The target was the peptidase M12A domain-containing protein of Caenorhabditis japonica.

Target sequence: MLPTDRSFEETMGSLIPSFYDFDQINQYYQCYDACQRAYPVAVCANGGVPNPNNCQVCNCPMGYGGDLCDQRPNDCGITLLTSNEWKKQRLTVKFNKKDAEYFTFCTSWIMGPANRSLQVTYEITSESVGQEICSYGCYLGGIEVKYMKDPRMTNDGDCCMNTPLNVTTTVNPLPVILYTDGTTLNYEISYRYI

Starting nanobody (both chains numbered sequentially): QVQLVETGGGLVQAGGSLRLSCAASGSISSIRAMGWFRQAPGKEREFVATIFWSGGETYYADSVKGRFTISRDNGKNMVYLQMHSLKPEDTAIYYCAARRTPTGPYEEDFDYWGQGTQVTVSS

Predicted starting complex, target first:
């Protein structure tokens, strides 16, 4: 694992107030207890927890969706299938006010063979209107690659034109989350399996 | 144990259509995805299409995108490959395959394989 010059804050996440930092940890323990006696209860993937109001459906960590947290979120992202050779893909997030959220999210998944590691690098492109979004904590938007094995953890976003992140991970599918609160962002992603 | 049986192969003229079927039997509750691979004479077996059990998400090889459609019977153990605009390059033995993991359409992840059905596209 060779992240660039970014700080690793595996348990605290970015400086932007994350709706998934401390509340996810608390919700996990509360939801688990509430559904322990329900039958049947959902078996959630990817660190999801049963919803206490419907134990057949899961609440999912950022980057995962579907009733069991085993699907890519239903948003503007795409699924990227790796090969043993590097592939490139431009990913774009365009702000959509209708979401009533602070951010528009496009959640892409990088996928590879079950017993292989994934390699990912990316860079913000010169086409991004938000080159001036480079900010402490990326509160205007950025990219997050969820390469850590615990999907409930967050890491810092990346919103600056600097040395590209270069990650090798066993996380598969690997969520790549683009987010913005106003501008269109473009990243070029390079990916493969090893 | 899961057993897969393909049907629907045959001879078809270029530009024609064909529909392949795959019936799964046995311990099918363990299946998380099914798909189709093909092997032309003298070539390595290649991915064609896959469909995930949960959510029904589909993936296609670039060479068949827009011409082939994979689908499954609702709540059933049947998967179909509808092929349109067939080309001589589509001539191959087509294999149905099934896997227990939801990760991508990689041949090494498929646990169960059918015997294959021949598709021949004449020019």
């Amino acid at each position: 694992m060779l992240p660039t010059d970014r700080s690793f804050e595996e348990t605290m996440g970015s400086l932007i107030p994350s709706f998934y930092d401390f509340d996810q940890i608390n919700q996990y323990y509360q939801c688990y207890d509430a559904c322990q006696r329900a039958y049947p209860v959902a078996v959630c993937a990817n660190g999801g927890v049963p919803n206490p109001n419907n134990c057949q459906v899961c609440n999912c960590p950022m980057g995962y969706g579907g009733d069991l947290c085993d699907q890519r979120p239903n948003d503007c992202g795409i699924t990227l299938l790796t090969s043993n050779e590097w592939k490139k893909q431009r990913l774009t997030v365009k702000f959509n006010k209708k979401d009533a959220e602070y951010f528009t999210f496009c959640t892409s998944w990088i996928m590879g063979p079950a017993n292989r590691s994934l390699q990912v690098t990316y860079e913000i492109t010169s086409e991004s209107v938000g080159q001036e979004i480079c900010s402490y904590g990326c509160y205007l938007g950025g990219i997050e690659v969820k390469y850590m094995k615990d999907p409930r953890m967050t890491n810092d976003g990346d919103c600056c034109m600097n040395t590209p992140l270069n990650v090798t991970t066993t996380v598969n599918p690997l969520p790549v989350i683009l987010y913005t609160d106003g501008t269109t962002l473009n990243y070029e992603i390079s990916y493969r399996y090893i | 144990q899961v057993q897969l049986v393909e049907t629907g192969g045959g001879l078809v003229q270029a530009g024609g259509s064909l529909r392949l079927s795959c019936a799964a039997s046995g311990s099918i509750s363990s299946i998380r995805a099914m798909g189709w691979f093909r092997q032309a004479p003298g070539k390595e077996r290649e991915f064609v299409a896959t469909i995930f059990w949960s959510g029904g998400e589909t993936y296609y090889a670039d060479s068949v995108k827009g011409r082939f459609t994979i689908s499954r019977d609702n709540g059933k153990n049947m998967v179909y490959l509808q092929m349109h605009s067939l080309k001589p390059e589509d001539t191959a033995i087509y294999y149905c395959a099934a896997r227990r993991t939801p990760t991508g359409p990689y041949e090494e992840d498929f646990d169960y394989w059918g015997q294959g059905t021949q598709v021949t596209v004449s020019s």

All structures and outcomes described here are computed predictions, plausible but not verified by measurement.

Trial 1 introduced G55S into CDR2 of the starting nanobody, where glycine grazed target Q71. The variant's affinity was estimated to be lower than that of the starting design, which remained the current lead. The variant could not be placed reliably on the target, and so slight an original contact did not explain the loss.

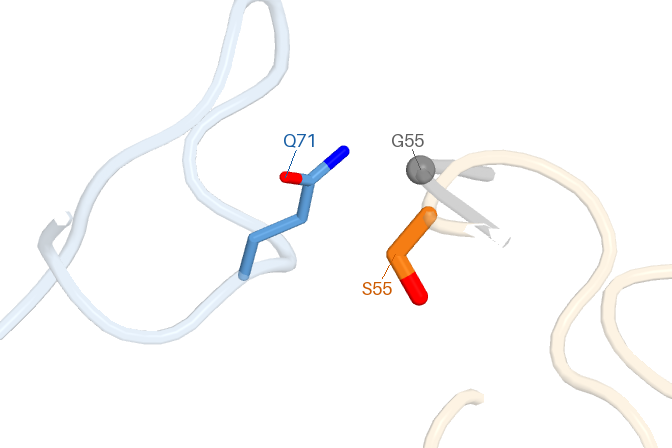
G55S near target Q71, with the old side chain gray, the new one orange and target residues blue. Dashes in these pictures mark polar contacts in a single prediction; only those that persist from model to model count as bonds in the text.

Trial 2 combined F52L/S54A/Y106L/D109K. In CDR2, F52 lay against target M111, and S54 hydrogen-bonded to target D70 and Q71. In CDR3, Y106 hydrogen-bonded to target T82 and the T82 and M111 backbones while covering M111–P113, and D109 met target P113 and bonded to the A114 backbone. Against the current lead, the variant lost heavily on predicted affinity. No dependable binding mode emerged, probably because several hydrogen-bonding groups and aromatic rings were removed together.

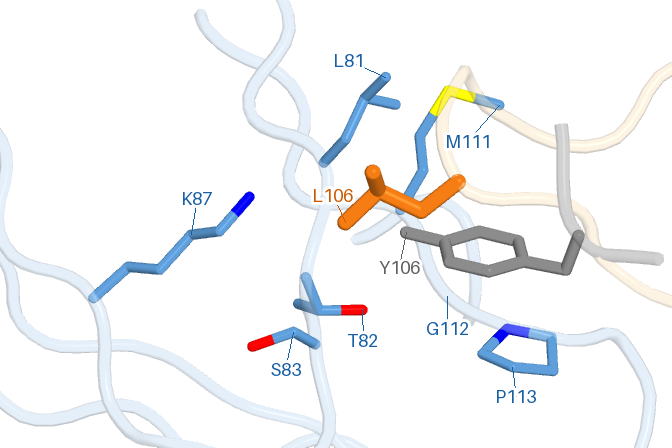
Y106L, overlaid on the earlier design's pose, with target T82 and M111–P113.

Trial 3 tested P105F, at a CDR3 proline resting on target strand residue L81. The binder was predicted to be a much weaker hit than the current lead. Its placement was uncertain, and proline may have supplied a loop constraint and compact fit that phenylalanine could not.

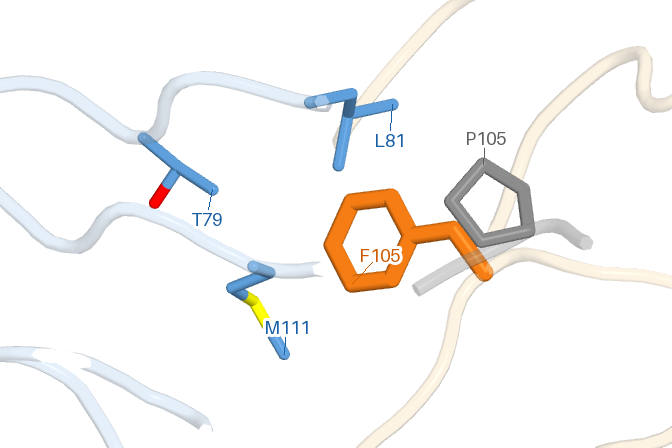
P105F with target T79, L81 and M111.

Trial 4 combined R32W/G55S/T103G. R32, in CDR1, had no stable target contact, G55 grazed target Q71, and T103, in CDR3, brushed target M111, G112, A114 and N172. The variant's affinity was estimated to be far higher than that of the current lead, which it replaced. W32 lay against target M111 and hydrogen-bonded to the D70 backbone, while S55 and G103 made only marginal contacts. Binder E57 gained a salt bridge to target R72, and binder E108 lost its packing against target P113 and salt bridge to R116. Tryptophan, offering both a broad ring and a hydrogen-bond donor, was a plausible contributor, although it was not tested alone.

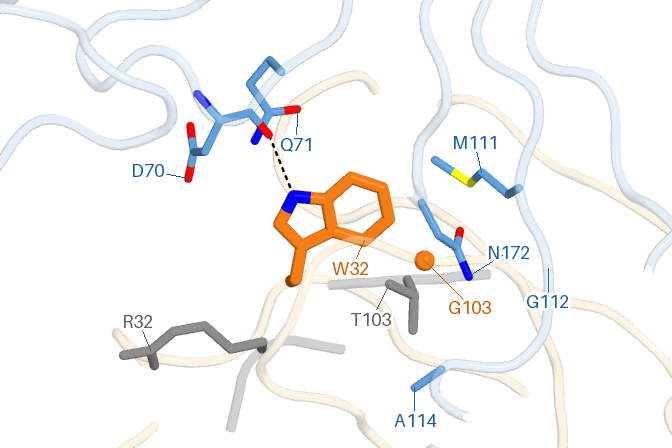
R32W/T103G with target D70, Q71, M111, G112, A114 and N172.

Trial 5 applied W32S/S55N/P102I/G103T. W32 engaged target D70 and M111, and P102, in CDR3, rested on target P173; S55 and G103 skimmed target Q71 and M111, respectively. Against the current lead, the variant lost by a wide margin on predicted affinity. Its position on the target was unresolved. Removing the tryptophan ring was one possible cause among the four edits.

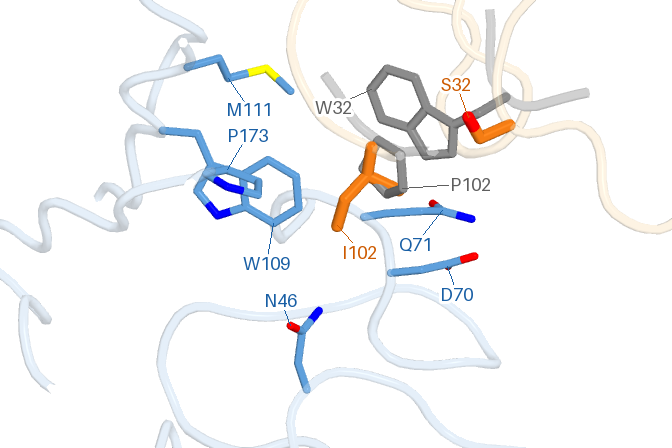
P102I/W32S with target D70, W109, M111 and P173.

Trial 6 made P102S/Y106L/E108K in CDR3. P102 contacted target P173, Y106 bonded to target T82 and M111, and E108 lightly touched target P113 and N115. The binder was modelled as a much weaker hit than the current lead. No reliable complex was obtained. Leucine lacks tyrosine's hydroxyl, and lysine may have been unwelcome near target R116.

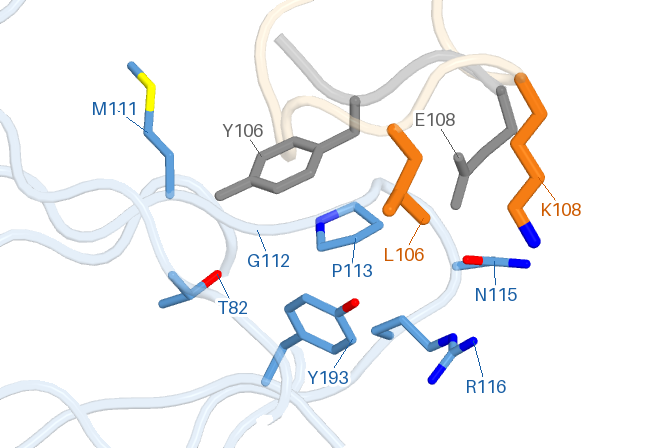
Y106L/E108K, overlaid on the earlier design's pose, with target T82, M111, P113 and R116.

Trial 7 tested G104V, at a CDR3 glycine in slight contact with target L81 and M111. The variant's affinity was estimated to be far lower than that of the current lead. V104 pressed against target M111 and G112, and binder E57 and Y59 gained hydrogen bonds to the target T79 backbone. However, binder W32 and Y106 lost their bonds to the target D70 and M111 backbones, and binder F52 left M111. The added side chain probably displaced the binder, costing more than the new contacts returned.

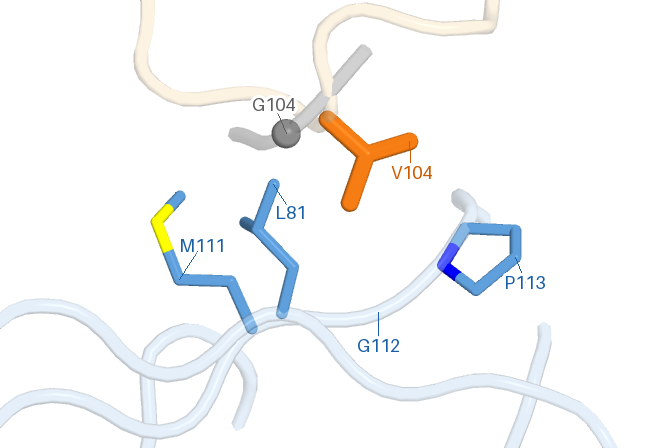
G104V with target L81 and M111–P113.

Trial 8 combined G103L/G104S/P105S/D109E. The glycines lay at the edge of target M111, P105 covered target L81, and D109 engaged target P113 and A114. Against the current lead, the variant lost heavily on computed affinity. It had no well-defined placement. Replacing two glycines and a proline may have reshaped CDR3, and the longer glutamate may have fitted poorly beside target A114.

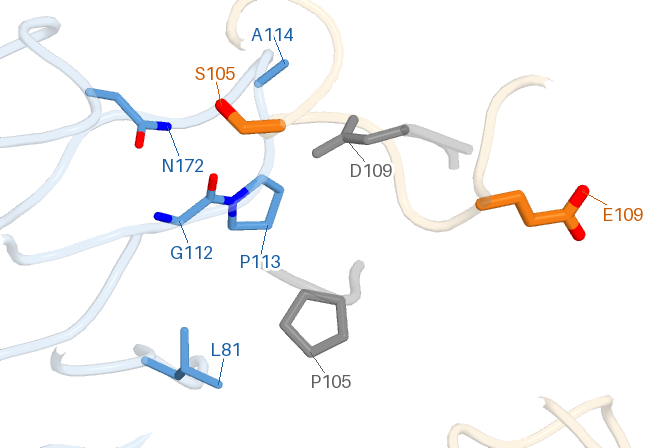
D109E/P105S, overlaid on the earlier design's pose, with target L81 and G112–A114.

Trial 9 introduced F52L/Y59F/P105A/D109S. F52 met target M111, Y59, in CDR2, lay across target T79 and L81, P105 also met L81, and D109 bonded to the target A114 backbone. The binder was predicted to be a far weaker hit than the current lead. Its orientation remained uncertain. Each edit shrank a contacting side chain, so the losses may have accumulated.

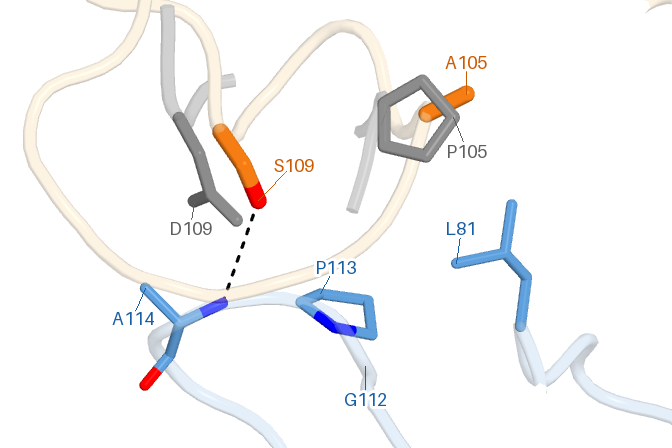
D109S/P105A with target L81 and G112–A114.

Trial 10 applied F52Y/Y59H/G103L/E108W. F52 and Y59 covered target strand residues M111, T79 and L81, whereas G103 only skimmed target M111, and E108 target P113 and N115. The variant's affinity was estimated to be far below that of the current lead. No trustworthy complex resulted. Crowding at binder position 103 or poorer coverage of target L81 was possible, but the effects could not be separated.

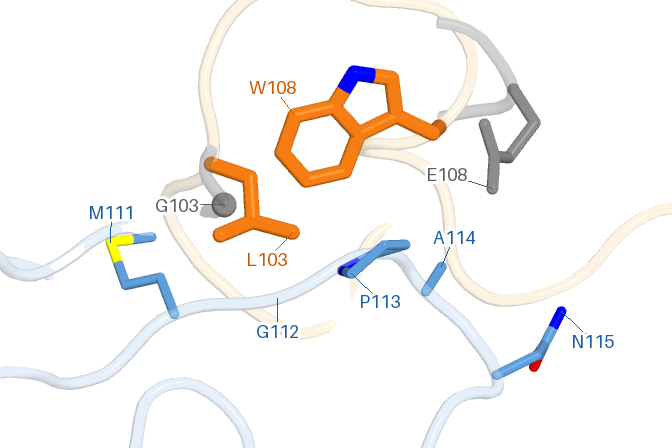
E108W/G103L with target M111–N115.

Trial 11 made Y59M/G103Y/E108S. Y59 rested on target T79 and L81, while G103 and E108 lay at the margins of target M111 and P113/N115, respectively. Against the current lead, the variant lost substantially on predicted affinity. It could not be positioned reliably. As in trial 10, position 59 lost its tyrosine and position 103 gained bulk, either of which could have disturbed the fit.

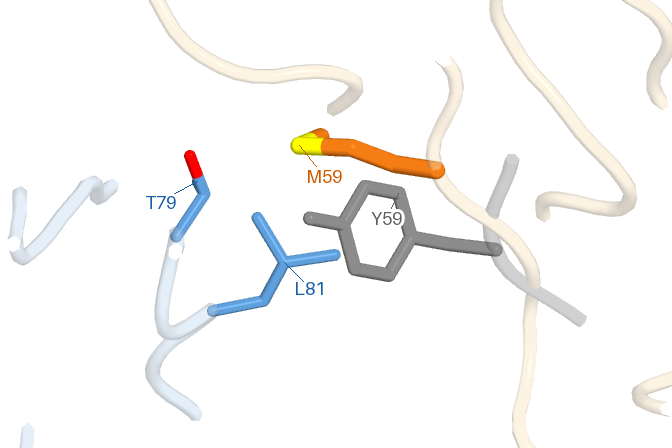
Y59M with target T79 and L81.

Trial 12 tested S54T, at a CDR2 serine that now lay against target Q71. The binder was predicted to be a stronger hit than the current lead and took its place. T54 kept the same contact, so the contacts did not explain the gain. Threonine retains the hydroxyl, and its extra methyl group may have improved the local fit.

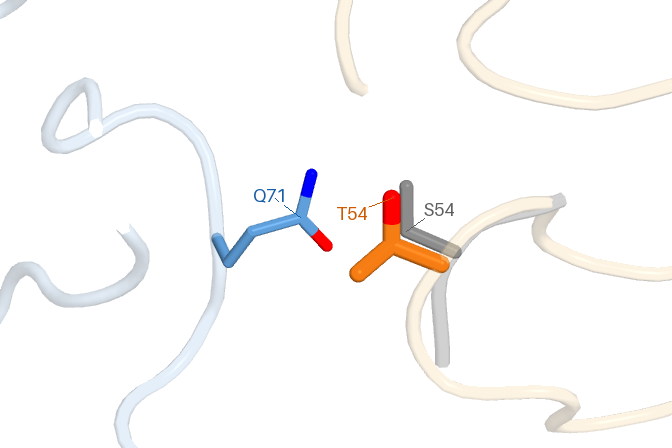
S54T with target Q71.

Trial 13 combined F52Y/R99M/P102F/E108I. F52 contacted target M111, R99, in CDR3, had no stable target partner, P102 met target D70 and P173, and E108 grazed target N115. The variant's affinity was estimated to be higher than that of the current lead, and all four edits were carried forward. F102 spread across target A45, N46, D70, W109 and P173, and I108 lay along target P113–N115. Y52 only brushed target M111, and M99 made no steady contact. Binder W32 gave up target M111 and its D70 backbone bond for V43, A45 and L68, while binder T54 lost its packing against target Q71. Broader nonpolar contact probably outweighed these losses.

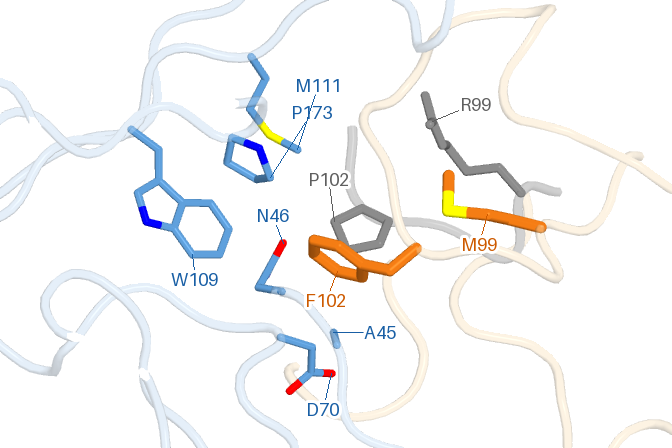
P102F/R99M with target A45, N46, D70, W109, M111 and P173.

Trial 14 introduced W32Y/S55N/G103T/Y106F. W32 covered target V43–A45, L68 and D70, S55 lay against target Q71, G103 grazed target M111, and Y106 bonded to target T82 and M111. Against the current lead, the variant lost heavily on modelled affinity. No dependable binding mode was found. Phenylalanine kept the ring at position 106 but removed the hydroxyl, a plausible cost alongside the smaller ring at position 32.

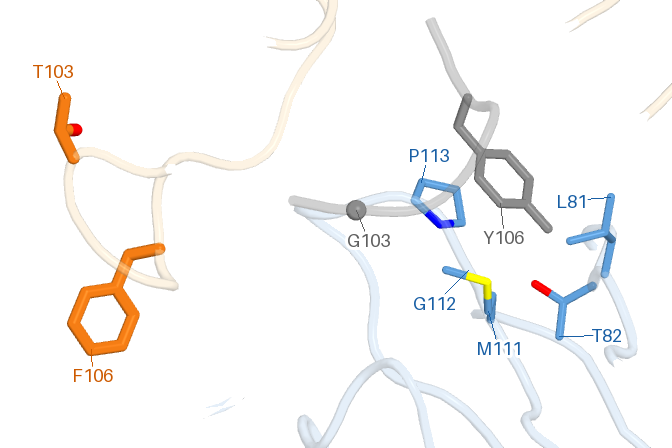
Y106F/G103T, overlaid on the earlier design's pose, with target L81, T82 and M111–P113.

Trial 15 tested the reversion F102P, at the ring spanning target A45, N46, D70, W109 and P173. The binder was predicted to be a much weaker hit than the current lead. Proline retained only target P173, and binder W32 lost target V43, A45 and L68. This single edit suggested that F102 both filled its own site and supported the placement of W32.

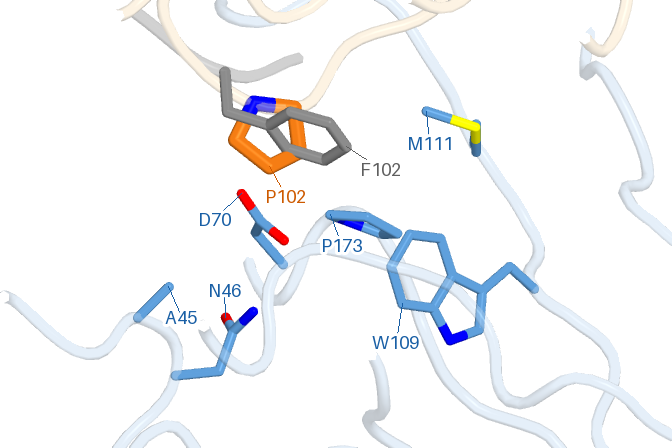
F102P with target A45, N46, D70, W109 and P173.

Trial 16 made F102G, at the same phenylalanine between target A45, W109 and P173. The variant's affinity was estimated to be far lower than that of the current lead. Glycine made no stable contact, and binder W32 again lost target V43, A45 and L68. Since rigid proline and flexible glycine both fell short, the missing ring was the likely cause.

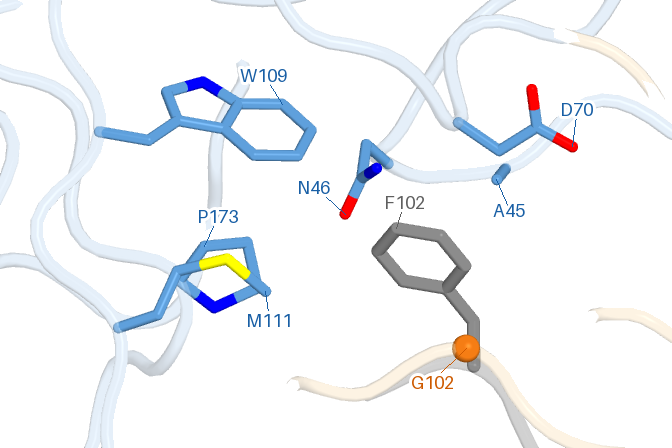
F102G with target A45, N46, D70, W109 and P173.

Trial 17 combined G104D/Y106F/I108T. G104 skimmed target M111, Y106 bonded to target T82 and M111, and I108 lay along target P113–N115. Against the current lead, the variant lost by a large margin on predicted affinity. Its placement was unresolved. A charge beside nonpolar target M111, the missing tyrosine hydroxyl and reduced nonpolar surface at position 108 could each have contributed.

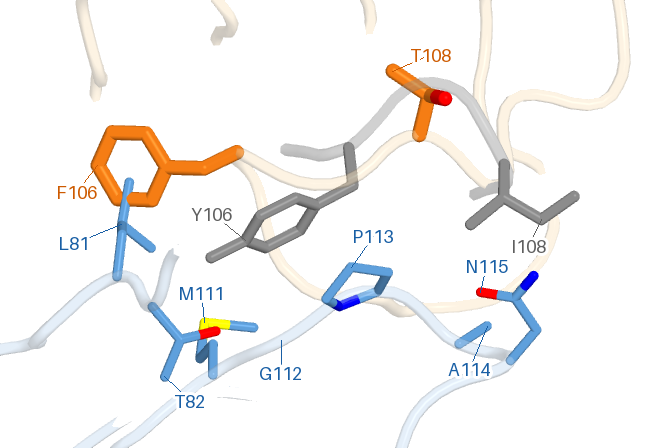
Y106F/I108T, overlaid on the earlier design's pose, with target T82 and M111–N115.

Trial 18 applied T54H/I108Y/D109F. T54 hydrogen-bonded to target D70, I108 contacted target P113–N115, and D109 bonded to the target A114 backbone. The binder was computed to be a far weaker hit than the current lead. No reliable complex emerged. The three rings may have crowded the target loops, and phenylalanine could not reproduce the aspartate's side-chain hydrogen bonding.

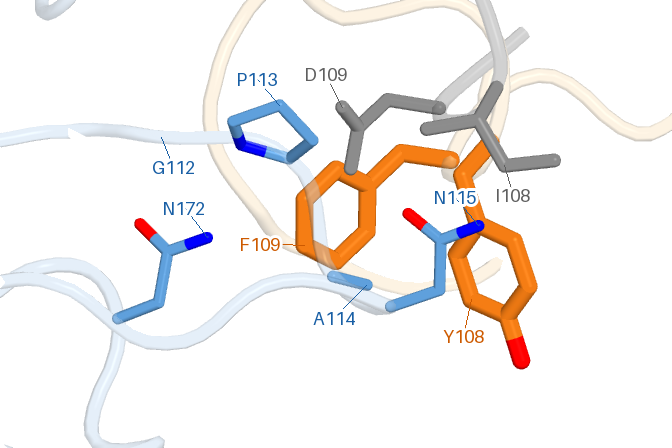
D109F/I108Y with target G112–N115 and N172.

The best design overall came from trial 13 and carried R32W/F52Y/S54T/G55S/R99M/P102F/T103G/E108I. Its interface was modelled with confidence, and its predicted affinity was far above that of the starting nanobody.

Final sequence: QVQLVETGGGLVQAGGSLRLSCAASGSISSIWAMGWFRQAPGKEREFVATIYWTSGETYYADSVKGRFTISRDNGKNMVYLQMHSLKPEDTAIYYCAAMRTFGGPYEIDFDYWGQGTQVTVSS

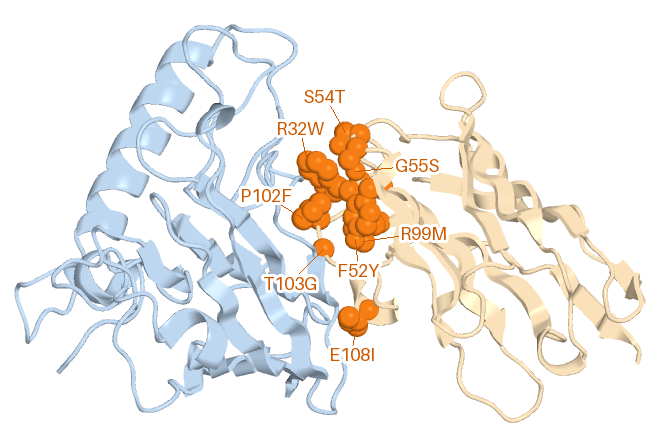
The final complex, with the target pale blue, the binder pale orange and side chains differing from the start as orange spheres.

The predictions favored large aromatic side chains at binder positions 32 and 102: tryptophan over target V43–A45, L68 and D70, and phenylalanine between target A45, W109 and P173. Single edits supported F102 directly. They also favored threonine at binder position 54, beside target D70 and Q71, and retention of G104 and P105 near the target's L81 and M111 strands.

Evidence from combined edits was less direct. It favored binder Y59 over target L81, Y106 with its hydroxyl available to the target T82 and M111 region, a medium-sized nonpolar residue at position 108 along target P113–N115, and D109 at the target A114 backbone. The changes to avoid, on these predictions, were shrinking W32 or F102, adding side chains at G103 or G104, and replacing P105, Y106 or D109.